The target is a metallopeptidase family protein from Brevibacterium.

Target sequence: MSPSRRHDRHGRTPQLFRAPVPAQRTRTEAFALLAARLFADIRARVDGELDDVVLTIDDVPPADAGLELGRVLQATPAAPATLVLHRLPIADRCLDEMELADLVADVLADQAALLSGLDPDDLRPR

Starting binder sequence: PSEIYKKLKEAIKKLLDQDMKDDITEDIIEELYKIYIKGRPDLSPEQTEEIQRLIQELYKKLRQ

This is the structural model for those sequences.
Amino acid sequence: MSPSRRHDRHGRTPQLFRAPVPAQRTRTEAFALLAARLFADIRARVDGELDDVVLTIDDVPPADAGLELGRVLQATPAAPATLVLHRLPIADRCLDEMELADLVADVLADQAALLSGLDPDDLRPR
Amino acid sequence: PSEIYKKLKEAIKKLLDQDMKDDITEDIIEELYKIYIKGRPDLSPEQTEEIQRLIQELYKKLRQ
């Protein structure tokens, strides 16, 4: 199927009632979907302890975080416990999608273990 | 001071200029990040904090 196509319509309002086109995801959105899927797998392995934990993606760490792959923010009265993944440091360590998924799963397992007290090896995929 | 630090700082500050904000893309920010990572051993801690803060600002502008 050819991706290129001339726009030849005259006197029309071409954008008002078009069929939906497939959305292209940004790199951040694609990473967030992968991370959400992997965190859901971790949640399924524990008994409700992580149900209220928020997962957040930042493209780059804050200035004080160096090249950390992520952070764990403990719950406060104002905010739930939060797992933060730093996308670019993580992606920079990986050559392909398989390595990326493995590293994200490892980081999430370590973070979830920190919050739950479980062994991170019990939270990694088999 | 590192030659890479000067070049990164100048490039990022030009993109952050209000007249240049429409030129910011994910590809450009990721290229700048890769240059930063490669040059990081030559930067002082203060320079790394500054460059990381500037890259954060690029992402904030991109998302606006």
């Amino acid at each position: 199927m050819s991706p290129s196509r001339r726009h030849d319509r005259h006197g029309r309002t071409p954008q008002l009632f078009r069929a939906p086109v497939p959305a292209q995801r940004t790199r951040t959105e694609a990473f967030a979907l992968l991370a959400a899927r992997l965190f859901a797998d971790i949640r399924a392995r524990v008994d409700g302890e992580l149900d209220d934990v928020v997962l957040t993606i930042d493209d780059v760490p804050p200035a004080d975080a160096g090249l950390e792959l992520g952070r764990v923010l403990q719950a406060t009265p104002a905010a739930p416990a939060t797992l933060v993944l730093h996308r670019l440091p993580i992606a920079d360590r990986c050559l392909d999608e398989m390595e990326l998924a493995d590293l994200v799963a490892d980081v999430l397992a370590d973070q979830a273990a920190l919050l739950s007290g479980l062994d991170p090896d019990d939270l990694r995929p088999r | 001071p590192s030659e890479i630090y000067k070049k990164l700082k100048e490039a990022i500050k030009k993109l952050l200029d209000q007249d240049m904000k429409d030129d910011i893309t994910e590809d450009i920010i990721e290229e700048l990040y890769k240059i930063y990572i490669k040059g990081r051993p030559d930067l002082s801690p203060e320079q790394t904090e500054e460059i990381q803060r500037l890259i954060q600002e690029l992402y904030k502008k991109l998302r606006q």

The structures and binding effects described here are all computed, and none has been measured.

What's the likely effect of Y59F on the starting binder?

Result: Likely a gain in binding. In the binder's third helix, Y59 lies against the target's D59 and L88 and hydrogen-bonds to its R87. Phenylalanine gives up that bond but also reaches the target's V60, suggesting that nonpolar contact matters more here than the hydroxyl. Nearby, binder E26 trades a salt bridge with the target's R27 for a hydrogen bond to T28. This variant becomes the parent, the design on which further swaps are made.

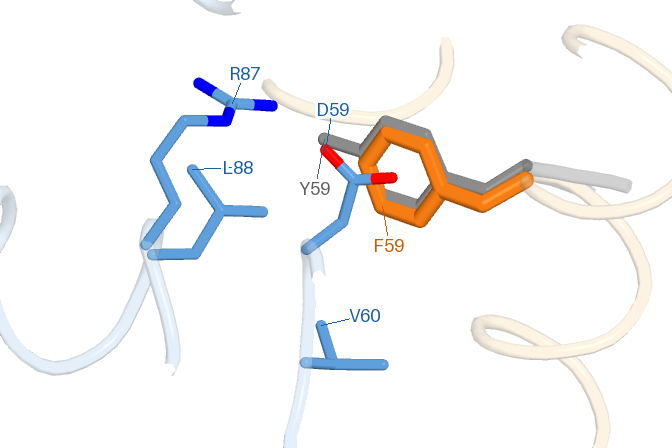
Y59F beside target D59, V60, R87 and L88, with the old side chain gray, the new one orange and target residues blue. Throughout, dashed lines are the polar contacts of just the one model drawn; only those that persist from model to model count as bonds in the text.

Is D23Y/R40I predicted to cost us anything in binding?

Result: Yes, a large loss is predicted. Both swaps are in the second helix. Y23 finds the target's P20, V21 and P22, where aspartate had no steady partner, but I40 loses arginine's contact with target L67. The binder shifts, and its Q52 lets go of the backbone of target P61 and P62. The new contacts apparently do not make up for loosening this loop.

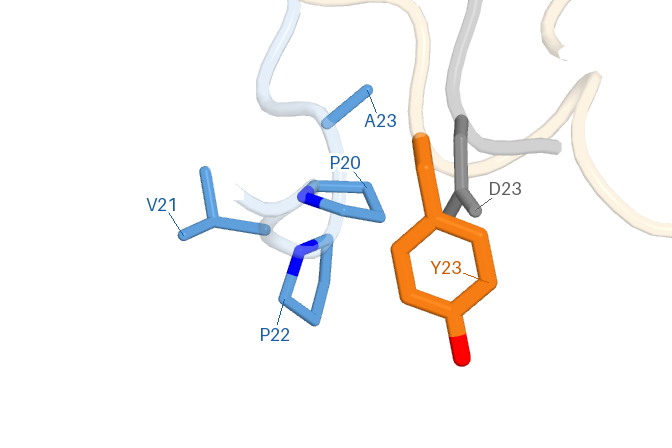
An overlay of D23Y near target P20, V21, P22 and A23.

Would E30M/R53L/Q56H be expected to mature affinity?

Result: No, predicted affinity erodes sharply. Binder E30, in the second helix, forms salt bridges with the target's R27 and R87, whereas uncharged methionine keeps only the contact with L88. In the third helix, L53 loses a faint touch on target A63, and H56 only grazes target V60. The lost charge pairing is a plausible cause, though the swaps are not separated.

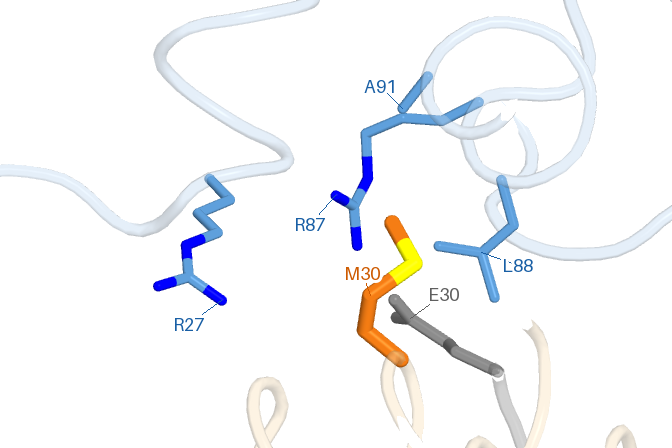
E30M with target R27, R87, L88 and A91.

What's the likely effect of K21E/R40A/E49A?

Result: Likely a loss in binding. Loop position 21 has no steady target contact either way, and A49 touches the target's A63 as glutamate did. Alanine at 40, however, scarcely reaches target L67. Binder Y36 picks up that leucine, while F59 loses target V60. The shorter side chain at 40 may contribute, but it cannot be singled out.

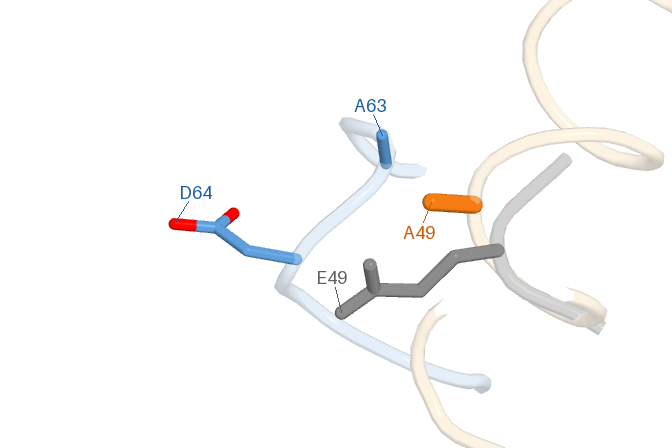
E49A with target A63 and D64.

Does D27V/R53Y/Q56N come at a predicted cost in binding?

Result: Yes, modelled binding falls. Valine cannot keep the salt bridge between binder D27 and target R27. Y53 brushes the target's A63 as lightly as arginine did, and N56 exchanges contact with target V60 for a hydrogen bond to the P61 backbone. That bond may be poor compensation for the lost charge pairing and packing.

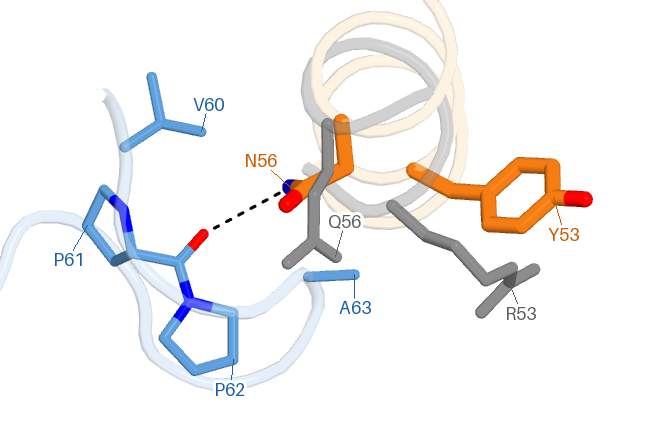
Q56N and R53Y with target V60, P61, P62 and A63.

Would Y33I/R40M/F59Y count as affinity-maturing in the predictions?

Result: No, it fares far worse, and no reliable bound arrangement emerges. The variant removes the ring that binder Y33, in the second helix, lays on target V60 and L88. It also alters the residue against target L67 and undoes the favorable swap at 59. Any of these could contribute.

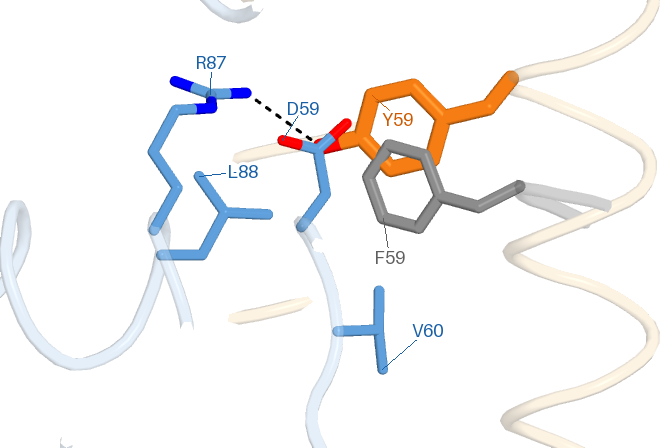
F59Y with target D59, V60, R87 and L88.

What's the likely effect of Y33K?

Result: Likely a large loss in binding. Lysine still reaches the target's V60 and L88 and even adds a salt bridge to its D59, but the binder sits differently. A slender, charged chain is probably a poor substitute for a broad ring on this nonpolar patch.

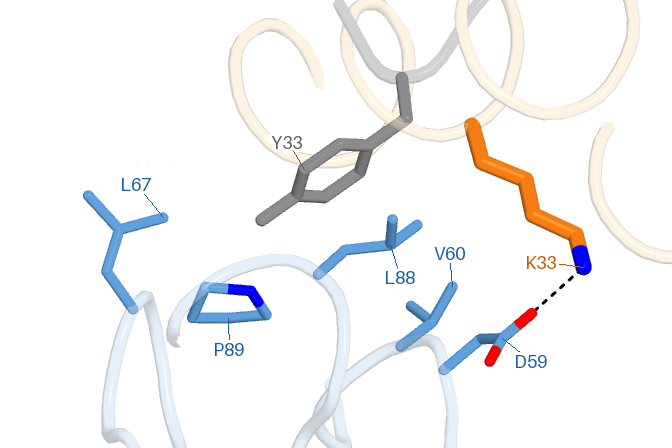
Y33K with target D59, V60, L67, L88 and P89.

Is K60E expected to cost any binding?

Result: Yes, predicted binding drops. Neither residue at this third-helix position touches the target steadily, so contacts do not explain the loss. The charge reversal might act at a distance or within the binder.

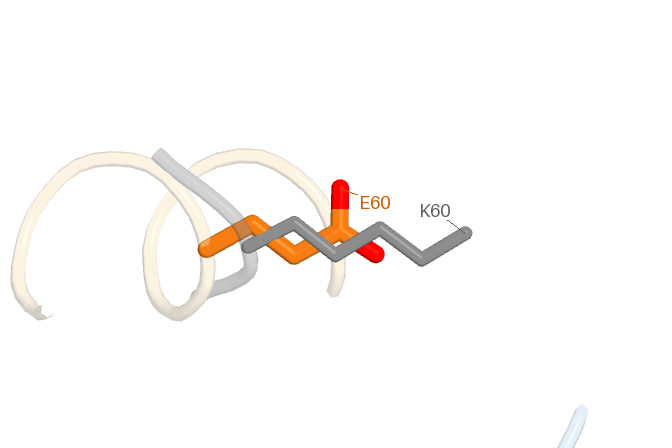
K60E, with no target residue close enough to draw.

Would R40I alone be expected to mature affinity?

Result: No, it greatly erodes predicted affinity. Isoleucine fails to hold the target's L67, and the binder shifts. Its Y33 moves from target V60 to P89, and its Q52 loses the backbone of target P61 and P62. In this parent, arginine's longer reach seems to help keep the loop engaged. This swap could by itself account for the D23Y/R40I outcome.

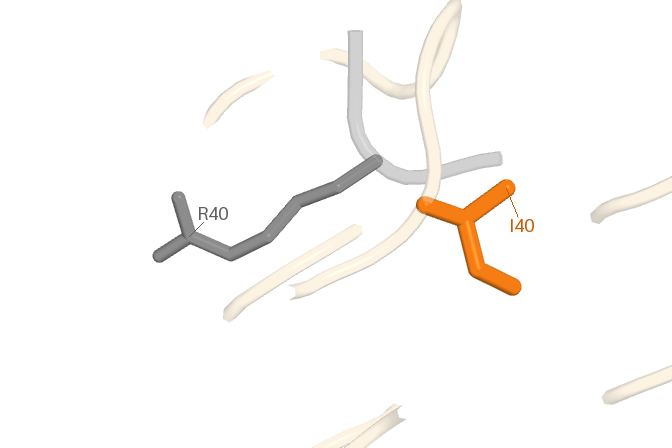
An overlay of R40I, with no target residue close enough to draw.

What's the likely effect of K34R/R40I?

Result: Likely a large loss, with no dependable placement on the target. Binder K34, in the second helix, has no steady target contact in the parent, and arginine there does not offset the cost already seen for R40I.

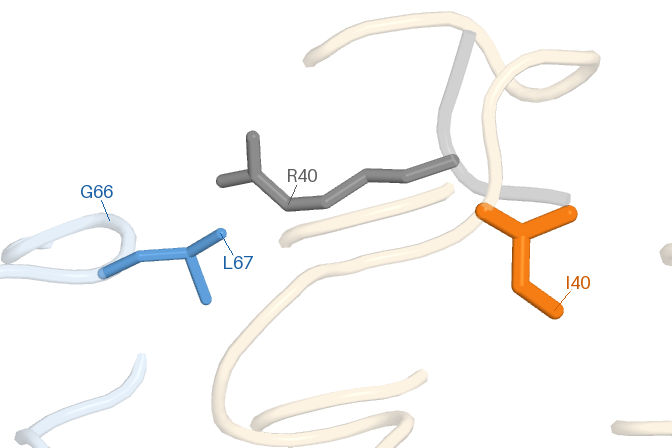
An overlay of R40I near target G66 and L67.

Do the predictions show a binding cost for E30D/Y33M/Q52I?

Result: Yes, a steep predicted cost. D30 preserves the salt bridges to target R27 and R87, and M33 still touches target V60 and L88, though without a ring. In the third helix, Q52 hydrogen-bonds to the backbone of the target's P61, P62 and G66, while isoleucine can only rest against V60 and A63. Losing the amide, the ring or both probably matters.

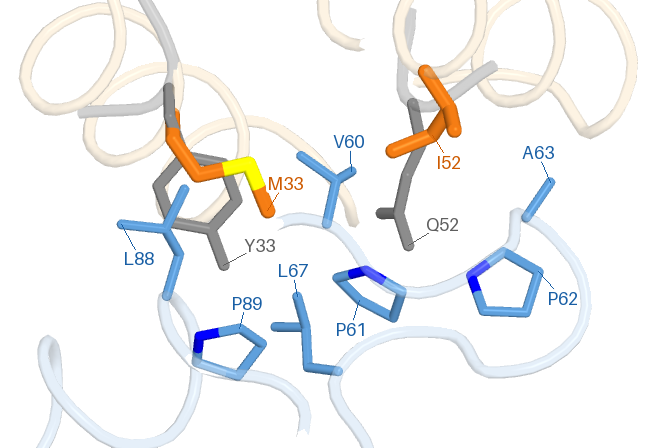
Q52I and Y33M with target V60, P61, P62, A63, L67, L88 and P89.

Would E30P/Y33H/E49D be predicted to mature affinity?

Result: No, it does far worse, and the model cannot place it with confidence. Proline removes the acid facing target R27 and R87 and is likely to disturb the second helix. Histidine offers target V60 and L88 a smaller, more polar ring, and aspartate shortens the side chain beside target A63. Their separate effects are unknown.

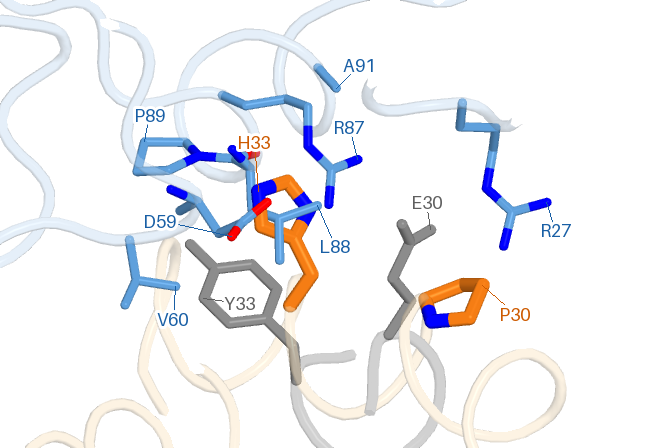
An overlay of Y33H and E30P near target R27, D59, V60, R87, L88, P89 and A91.

What's the likely effect of P45E?

Result: Likely no real change. Neither residue, early in the third helix, makes steady contact with the target, which fits a tolerant position. The parent keeps its proline.

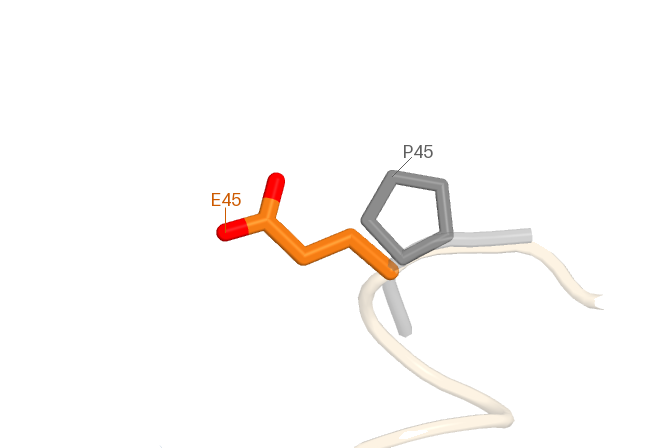
P45E, with no target residue close enough to draw.

Is K14R/Q18G predicted to cost us binding?

Result: Yes, modelled binding falls a long way. These positions, in the first helix and the following loop, have no steady target contact before or after. Yet the binder shifts, parting its Y33, R40 and Q52 from target V60, L67 and P61, respectively. The effect is presumably indirect, perhaps through the flexibility glycine brings.

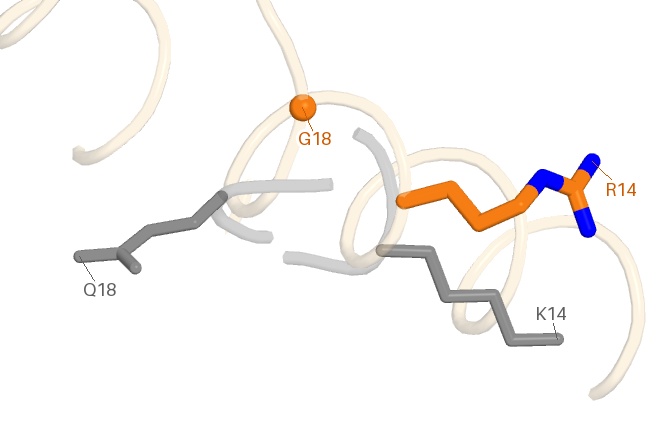
K14R and Q18G, with no target residue close enough to draw.

Would E26L/I37E/F59R be expected to mature affinity?

Result: No, it is predicted to be far worse, and its position on the target is uncertain. Leucine cannot reproduce binder E26's hydrogen bonds to target R27 and T28 or its salt bridge to R87. The other swaps put charges where I37 meets target L67 and F59 meets target V60 and L88. Each looks chemically mismatched, but none is isolated.

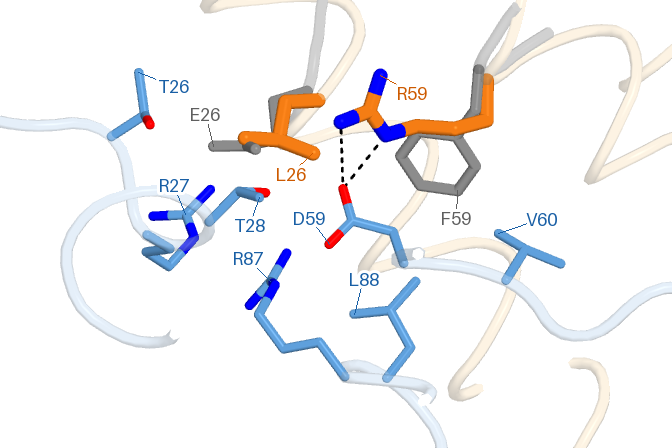
E26L and F59R with target T26, R27, T28, D59, V60, R87 and L88.

What's the likely effect of Q52R?

Result: Likely a large loss in binding, with no trustworthy complex. Glutamine's compact amide both donates and accepts hydrogen bonds along the target loop at P61, P62 and G66. Arginine is longer, charged and only a donor, so it probably cannot fit the same way.

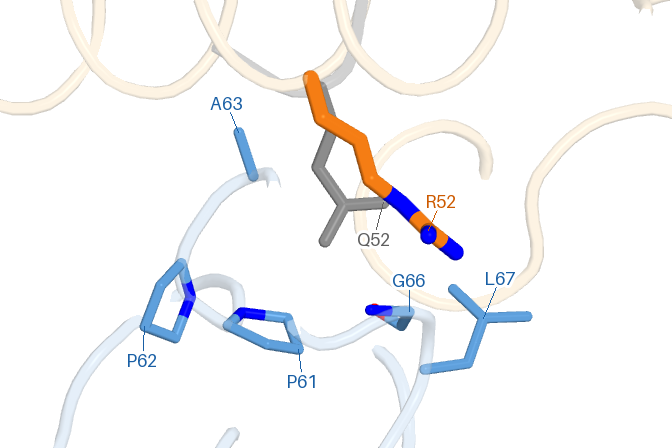
An overlay of Q52R near target P61, P62, A63, G66 and L67.

Does K9R/T48A come at a predicted cost in binding?

Result: No, predicted binding improves. Neither position 9 in the first helix nor 48 in the third touches the target steadily, before or after, so contacts offer no explanation. Alanine favors helices more than threonine does and might steady the binder, but neither swap is tested alone. Both join Y59F in the new parent.

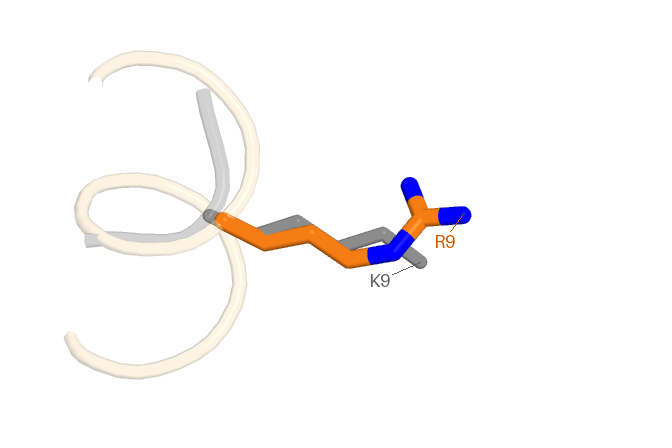
K9R, with no target residue close enough to draw.

Would I12S count as affinity-maturing in the predictions?

Result: No, it fares far worse and yields no convincing bound arrangement. Binder I12, in the first helix, has no steady target contact. It may instead help hold the helices together, a job for which small, polar serine is poorly suited.

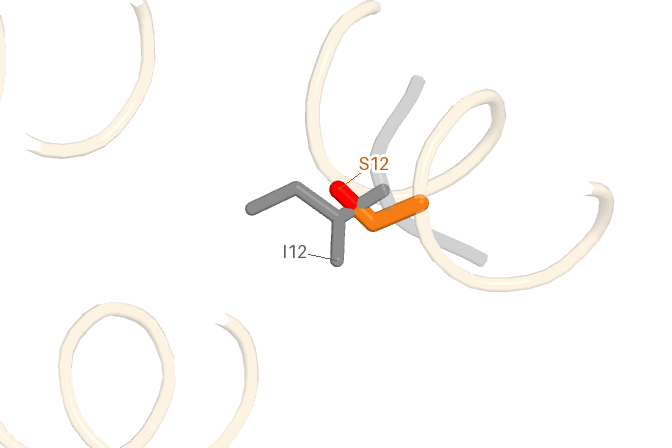
An overlay of I12S, with no target residue close enough to draw.

What's the likely effect of K38R/R40I/I55F?

Result: Likely a gain in binding. In the second helix, R38 forms a salt bridge with the target's D92, where lysine had no steady partner, and I40 now stays against target L67. In the third helix, F55 only skims target V60, as isoleucine did. Binder Y33, I37 and Q56 gain contact with target P89, D92 and P62, respectively, while E26 and Q52 lose some bonds to the target backbone.

R40I was costly in the earlier parent, so its effect appears to depend on its surroundings. The new salt bridge may help seat the helix, although no swap can be credited alone. All three are kept.

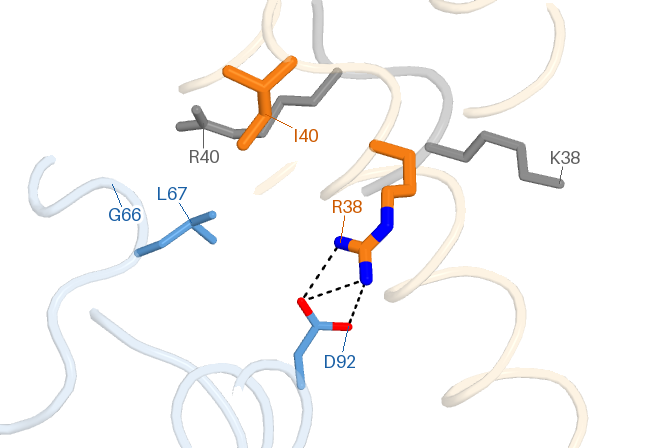
R40I and K38R with target G66, L67 and D92.

That variant is the best overall. It carries K9R/K38R/R40I/T48A/I55F/Y59F, has a confidently modelled interface and is predicted to bind far better than the starting design.

Final binder sequence: PSEIYKKLREAIKKLLDQDMKDDITEDIIEELYKIYIRGIPDLSPEQAEEIQRLFQELFKKLRQ

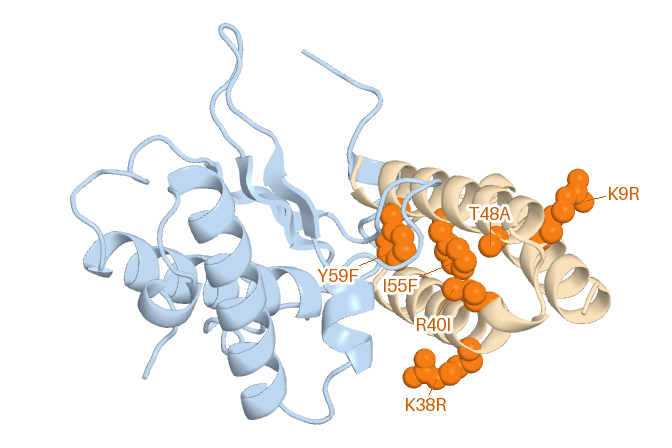
The whole final complex, with the target pale blue, the binder pale orange and side chains that differ from the start as orange spheres.

What does this target want from a binder?

The predictions favor an interface carried by the second and third helices. Aromatic rings at binder 33 and 59 cover the target's V60 and L88, with phenylalanine preferred to tyrosine at 59. Glutamine at 52 bonds to the loop backbone at target P61 and G66. Binder 37 and 40 lay nonpolar surface against target L67, with isoleucine at 40 succeeding only in the final combination.

Around this center, the favored designs use polar and charged partners. Acids at binder 27 and 30 meet the target's R27, and the one at 30 also meets R87. Binder E26 bonds to target T28, while arginines at binder 38 and 63 pair with target D92 and D59, respectively. Support for these comes from modelled contacts and combined swaps.

The predictions argue against lysine at 33, arginine at 52 and variants that strip the acids from 26, 27 or 30. They also favor keeping the binder's I12 and K60 and the K14/Q18 pair, even though none steadily touches the target. A new contact is no assurance of better predicted binding, especially when it moves the binder away from its hold on the target's loop.